Researcher: The target is a Halobacterial output domain-containing protein from Halopelagius, possibly just one domain of it, and the design is a 93-residue minibinder.

Target sequence: MNESDTSPGPNGGDDIGMRIVNEVAAALERDPMDLEPLAGLVDVDALSSLASTQSVDVSFEYEGLRVSVRTDGSVGVERLDGRRP

Starting design: SPRLRPEVEIEEVVAADGRPLRLLAEAFLLRRDPNDPNRATVAAILTGPDGEQSNAMIRPLDLGETRTLPLTVRRNDRVIGRARVRVTLVPAN

Computed backbone of the complex, before any changes:
Amino acid sequence: MNESDTSPGPNGGDDIGMRIVNEVAAALERDPMDLEPLAGLVDVDALSSLASTQSVDVSFEYEGLRVSVRTDGSVGVERLDGRRP
Amino acid sequence: SPRLRPEVEIEEVVAADGRPLRLLAEAFLLRRDPNDPNRATVAAILTGPDGEQSNAMIRPLDLGETRTLPLTVRRNDRVIGRARVRVTLVPAN
């Protein structure tokens, strides 16, 4: 049984790394294939483990945005500078 | 293999309401790089006076590398303060 192979299907994907890339690409209005590879910047396995086991939101910088992974699995993005409410 | 630990220093605390805000900064080793014994992923977090926590900010670092991480502390969905946290990866002995 291979739970790590959660390919995208009709009901969405469980791959947090792909969700992050897609959210950032959407925020930047860019093709996800044109973004810096996420795995080279952040340890996705460590990120997933921390968010699920410690009940804390997790944040990091990616493509000039602050990416947050919340404990409920949602992904948020915000600009690092110049952005105001 | 060297043992590694993060050191942390809090800087530039700014409270949302402009009043003094005491924050505690903590950092911990999340995972050593399986291919580089002198590299590790660290996490940093702020804790507010009533137990409010920032997000955990994750950053891969090399031994001796210092980075300043901006962290935000919230109560529920409302920001109560921000700070910059300087994290350095050092030998643990």
């Amino acid at each position: 049984m291979n739970e790590s192979d959660t390919s995208p299907g009709p009901n969405g994907g469980d791959d947090i790394g792909m969700r992050i890339v897609n959210e950032v690409a959407a925020a930047l209005e860019r093709d996800p294939m044109d973004l810096e590879p996420l795995a080279g910047l952040v340890d996705v396995d460590a990120l997933s483990s921390l968010a699920s086991t410690q009940s804390v939101d997790v944040s990091f910088e990616y493509e000039g945005l602050r990416v947050s992974v919340r404990t409920d699995g949602s992904v948020g993005v915000e600009r690092l500078d110049g952005r105001r409410p | 293999s060297p043992r590694l630990r993060p050191e942390v220093e809090i800087e530039e605390v700014v409270a949302a309401d402009g009043r003094p805000l005491r924050l505690l900064a903590e950092a911990f080793l999340l995972r050593r790089d399986p291919n580089d014994p002198n590299r590790a992923t660290v996490a940093a977090i702020l804790t507010g006076p009533d137990g409010e926590q920032s997000n955990a900010m994750i950053r891969p670092l090399d031994l001796g590398e210092t980075r300043t991480l901006p962290l935000t502390v919230r109560r529920n969905d409302r920001v109560i303060g921000r700070a910059r946290v300087r994290v350095t990866l050092v030998p643990a002995n």

What is the site like?

Modeller: It spans the target's helical residues L41, A46, L47, L50 and Q54, strand residues V58, S59, F60, E61 and R66, and loop residues V42, D43, V56 and D57. Every structure and binding outcome here is a prediction from modelling, not a measurement. The starting design has no reliable bound position. It is our initial reference, meaning the best design so far, on which each change is made and judged.

Researcher: The first trial is L30H, in binder strand 2. Is predicted binding lost?

Modeller: No, it stays about the same. H30 lies against the target's A46 and L50, but those contacts bring no clear advantage, so the reference keeps its leucine.

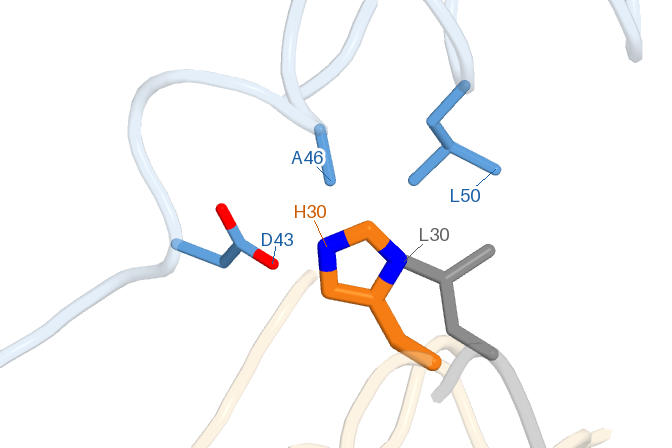
L30H near target D43, A46 and L50, with the old side chain gray, the new one orange and target residues blue. Here and below, any dashes link polar atoms that lie close in one sampled model; the discussion ignores those that don't recur across predictions.

Researcher: True or false: N55F, in a binder loop, would favor binding.

Modeller: False; it is predicted to disfavor binding. A bulky ring replaces a small polar amide, but neither version docks convincingly, so there are no dependable contacts to explain the decline. N55 stays.

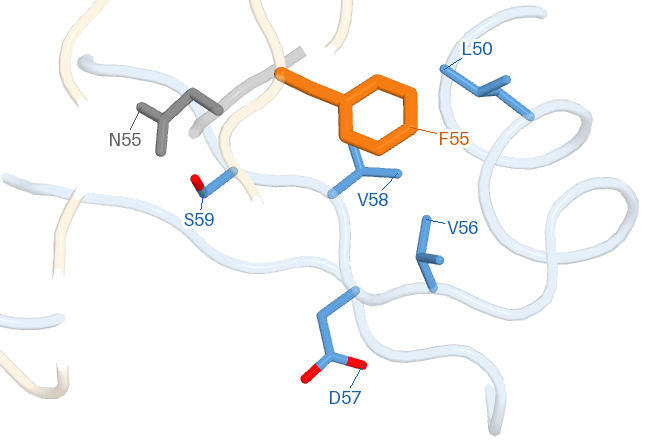
N55F near target L50, V56, D57, V58 and S59, with the old binder laid onto the new pose.

Researcher: What does M57K, in binder strand 5, do to affinity?

Modeller: It reduces predicted affinity. Trading flexible, nonpolar methionine for charged lysine leaves the binder's placement just as uncertain, and the cause is unclear. The change is dropped.

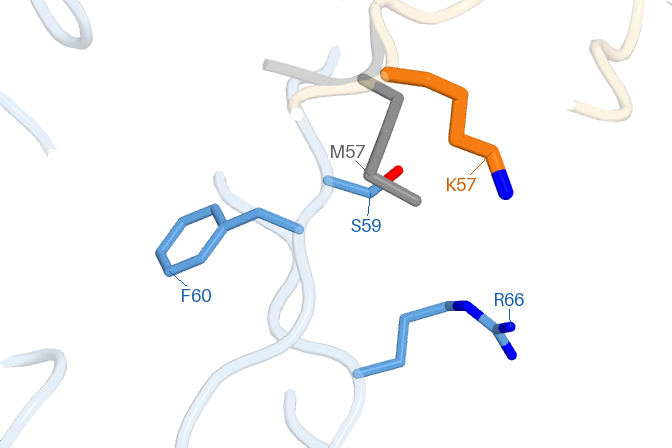
M57K near target S59, F60 and R66.

Researcher: True or false: A43T, in binder strand 3, would boost affinity.

Modeller: False; computed affinity goes down. Threonine generally suits strands, yet the binder still finds no settled position, leaving no contacts to interpret. The reference keeps alanine.

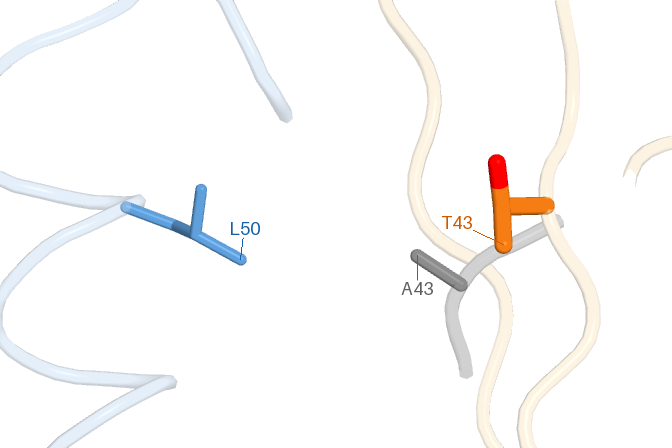
A43T near target L50.

Researcher: Does M57Y weaken binding?

Modeller: No, it greatly strengthens predicted binding and becomes the reference. The binder now has a credible pose, with Y57 resting against the target's S59, F60, E61 and R66 and hydrogen-bonding to E61 and R66. Tyrosine probably suits this strand surface because it combines a broad ring for packing with a hydroxyl for polar partners, a pairing that methionine and lysine lack.

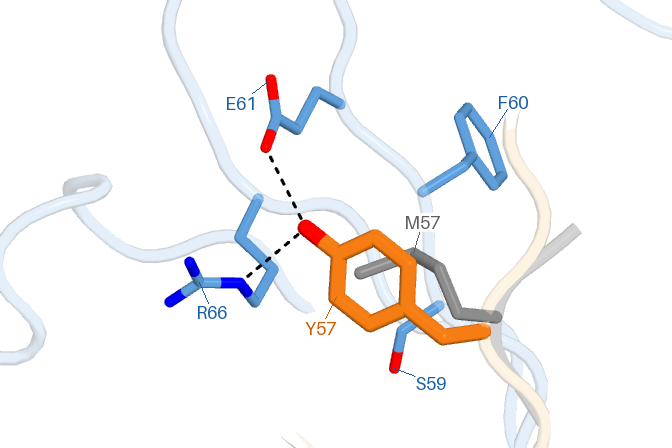
M57Y near target S59, F60, E61 and R66.

Researcher: Is binding lost with T72Y, in binder strand 6?

Modeller: Yes, predicted binding declines sharply. T72 has no lasting contact with the target, yet with tyrosine there the pose becomes unreliable. The contacts don't explain this, though an effect on the binder's own structure is possible. T72 stays.

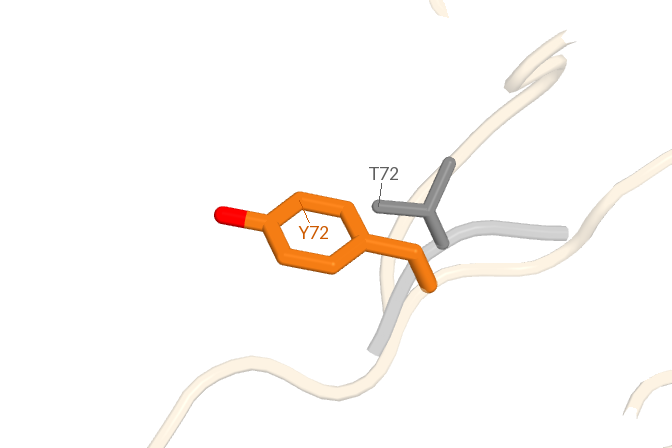
T72Y, with the variant laid onto the earlier design's pose and no target residue close enough to draw.

Researcher: True or false: relative to the reference, Q53A in binder strand 4 would favor binding.

Modeller: False; it is expected to disfavor binding strongly. Q53 leans on the target's V56, whereas alanine makes no consistent contact. The binder's I45 also loses V56, and its Y57 stops packing against target R66. Glutamine's length seems to help seat the wider interface, and it is retained.

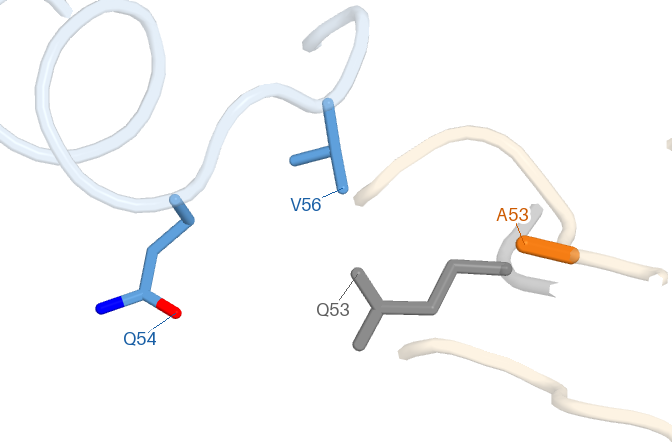
Q53A near target Q54 and V56.

Researcher: What does P60I, in binder strand 5, do to affinity?

Modeller: It cuts predicted affinity heavily. Proline only grazes the target's L41, while isoleucine packs against L41 and V42. Binder L30 gains contact with target A46, binder T41 with target D43, and binder R31 forms a salt bridge to target D45. However, the binder's I45 and Q53 both leave target V56, and its Y57 loses the hydrogen bond to target R66. The binder apparently shifts, giving up more than it gains, so proline stays.

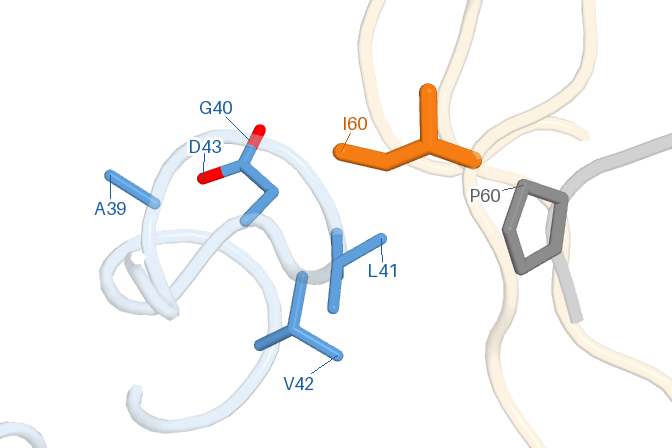
P60I near target A39, G40, L41, V42 and D43.

Researcher: True or false: N55Y would boost affinity.

Modeller: False; modelled affinity falls a long way. In the reference, the binder's N55 sits against target D57 and hydrogen-bonds to target S59. With tyrosine, no trustworthy pose remains. Phenylalanine also fares poorly here, suggesting that a large ring doesn't fit. The change is discarded.

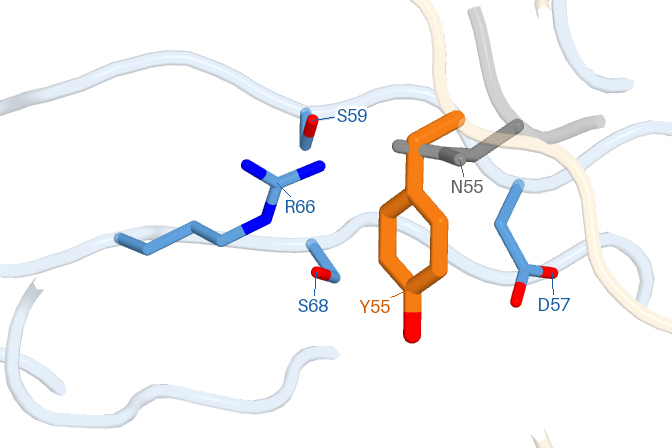
N55Y near target D57, S59, R66 and S68.

Researcher: Does Y57P weaken binding?

Modeller: Yes, severely, according to the prediction. The binder no longer docks reliably without tyrosine's packing along target S59 to E61 and R66, and its hydrogen bonds to E61 and R66. Proline offers neither an aromatic ring nor a hydroxyl, and lacking a backbone NH, it may also disturb the strand. Y57 stays.

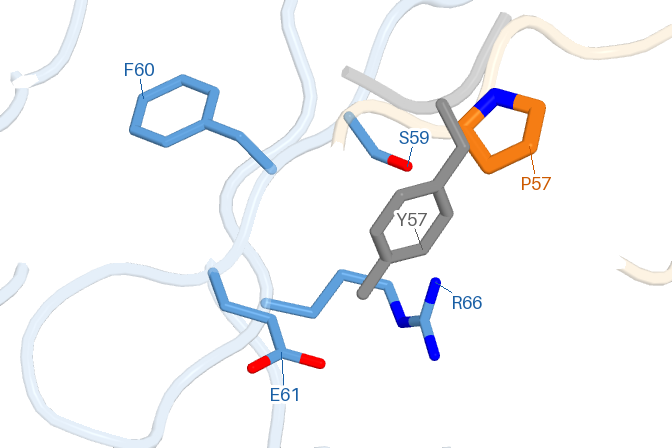
Y57P near target S59, F60, E61 and R66.

Researcher: Is binding lost with P70F, in binder strand 6?

Modeller: Yes, computed binding drops steeply. P70 merely brushes the target's R66, and phenylalanine leaves the pose uncertain. So light a contact hardly explains the loss; perhaps proline's rigidity or compactness matters. The reference is unchanged.

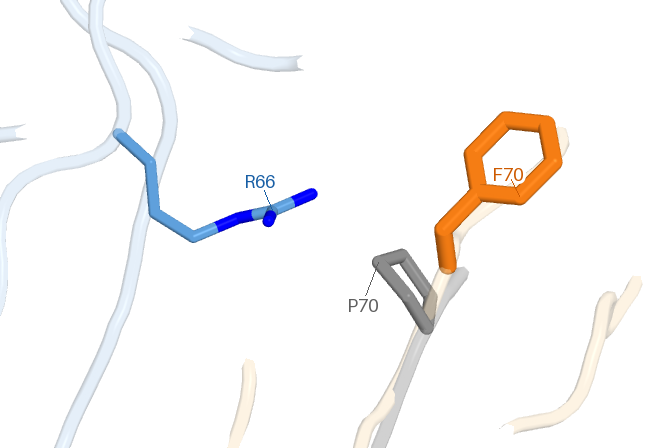
P70F near target R66.

Researcher: True or false: P60D would favor binding.

Modeller: False; it is predicted to disfavor binding strongly. Proline's faint contact with target L41 gives way to a binder with no dependable placement. A charge may be unwelcome beside leucine, but nonpolar isoleucine also does badly, so the shared cause could be losing proline's shape and backbone restraint. P60 remains.

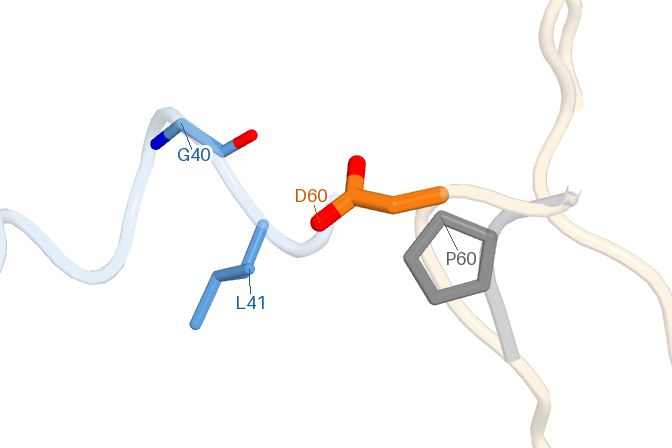
P60D near target G40 and L41, with the variant laid onto the earlier design's pose.

Researcher: What does R31H, in binder strand 2, do to affinity?

Modeller: It raises predicted affinity and is carried into the reference. Arginine packs against the target's D43 and forms a salt bridge with it. Histidine gives up that bridge, but nestles against target V42, D43 and A46 and hydrogen-bonds to the D43 backbone. Binder L30 also gains packing with target A46, and binder P60 with target L41. The compact ring probably allows a closer fit, worth more here than the charge pair.

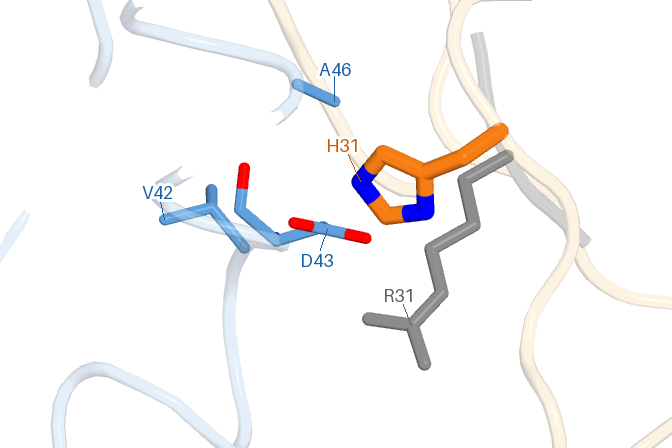
R31H near target V42, D43 and A46.

Researcher: True or false: R59A, in binder strand 5, would boost affinity.

Modeller: True, predicted affinity goes up, making this the new reference. Arginine only skims the target's E61, alanine has no regular target contact, and the binder's Y57 loses its hydrogen bond to E61. The contacts don't account for the gain, but they suggest that bonding to E61 is dispensable.

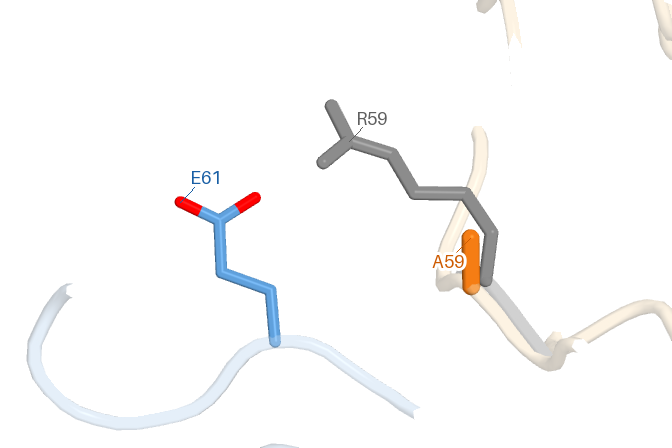
R59A near target E61.

Researcher: Does F28I, in binder strand 2, weaken binding?

Modeller: Yes, predicted binding is much weaker. F28 packs against the target's L50, a contact isoleucine fails to hold. Binder L30 also comes away from target A46 and L50, and binder H31 from target V42. Being hydrophobic is apparently not enough: the ring's reach may keep this strand against the target helix. F28 is kept.

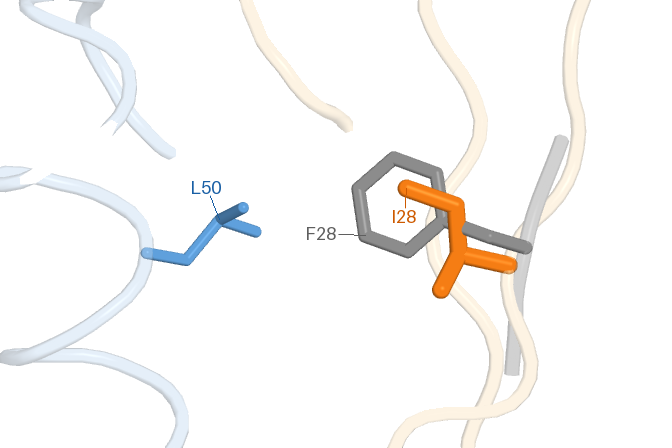
F28I near target L50.

Researcher: Is binding lost with N55D?

Modeller: Yes, modelled binding declines substantially. Aspartate keeps asparagine's packing on target D57 and hydrogen bond to target S59, and adds a salt bridge to target R66. Binder P70 gains a backbone hydrogen bond to R66 too. But the binder's F28, L30 and H31 lose their packing on target L50, A46 and V42, respectively. The new attraction may pull the binder away from the helix. Given the aromatic results, this position seems to prefer a side chain that is both small and neutral, and N55 stays.

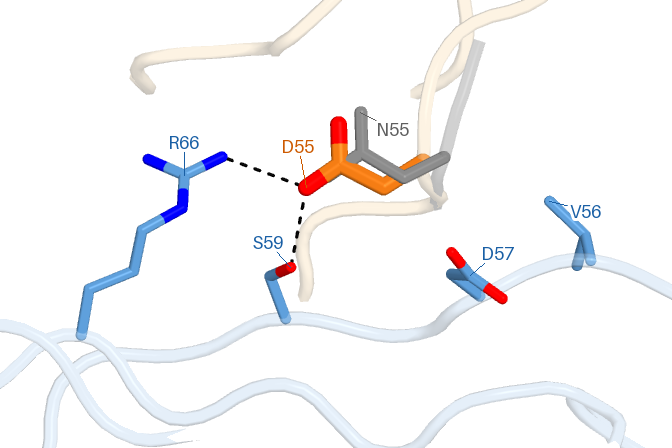
N55D near target V56, D57, S59 and R66.

Researcher: Which design is best overall?

Modeller: The one carrying M57Y, R31H and R59A. Its predicted binding is far better than the starting design's, and its interface is modelled with confidence.

Final design: SPRLRPEVEIEEVVAADGRPLRLLAEAFLLHRDPNDPNRATVAAILTGPDGEQSNAYIAPLDLGETRTLPLTVRRNDRVIGRARVRVTLVPAN

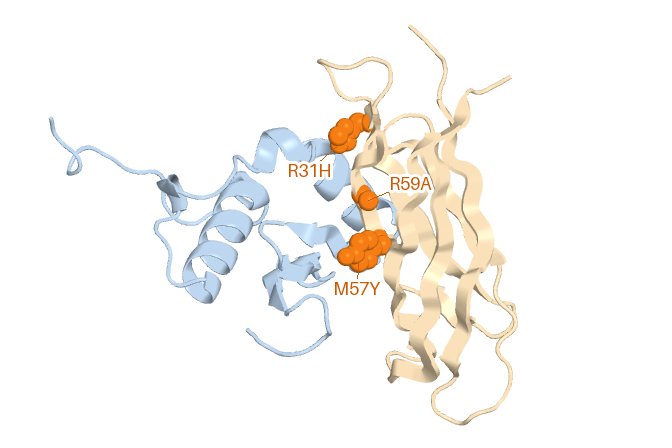
The whole final complex, with the target pale blue, the binder pale orange and side chains that differ from the start as orange spheres.

Researcher: So what does this target want from a binder?

Modeller: The predictions favor holding its strand and helix together. Along the strand, the binder's A56 and I58 pair backbone to backbone with the target, A56 with D57 and S59, and I58 with S59. Binder A56 also touches target L50, while I58 packs against target V42, L47, V58 and F60, though neither position is varied in these trials. Tyrosine is favored at binder position 57, covering target S59, F60 and R66 and hydrogen-bonding to R66. So is neutral asparagine at 55, bonding to target S59.

On the helical side, they favor the binder's aromatic F28 against target L50, its L30 against A46 and L50, and its compact H31 against V42, D43 and A46. The binder's I45 and long Q53 cover target V56, its P60 meets target L41, and alanine is preferred to arginine at binder position 59.

The predictions argue against rings or a negative charge at binder position 55, lysine or proline at 57, trimming F28 or Q53, replacing P60, and bulky aromatics at 70 or 72. They also warn against adding a salt bridge or local packing at the cost of contacts elsewhere in the site.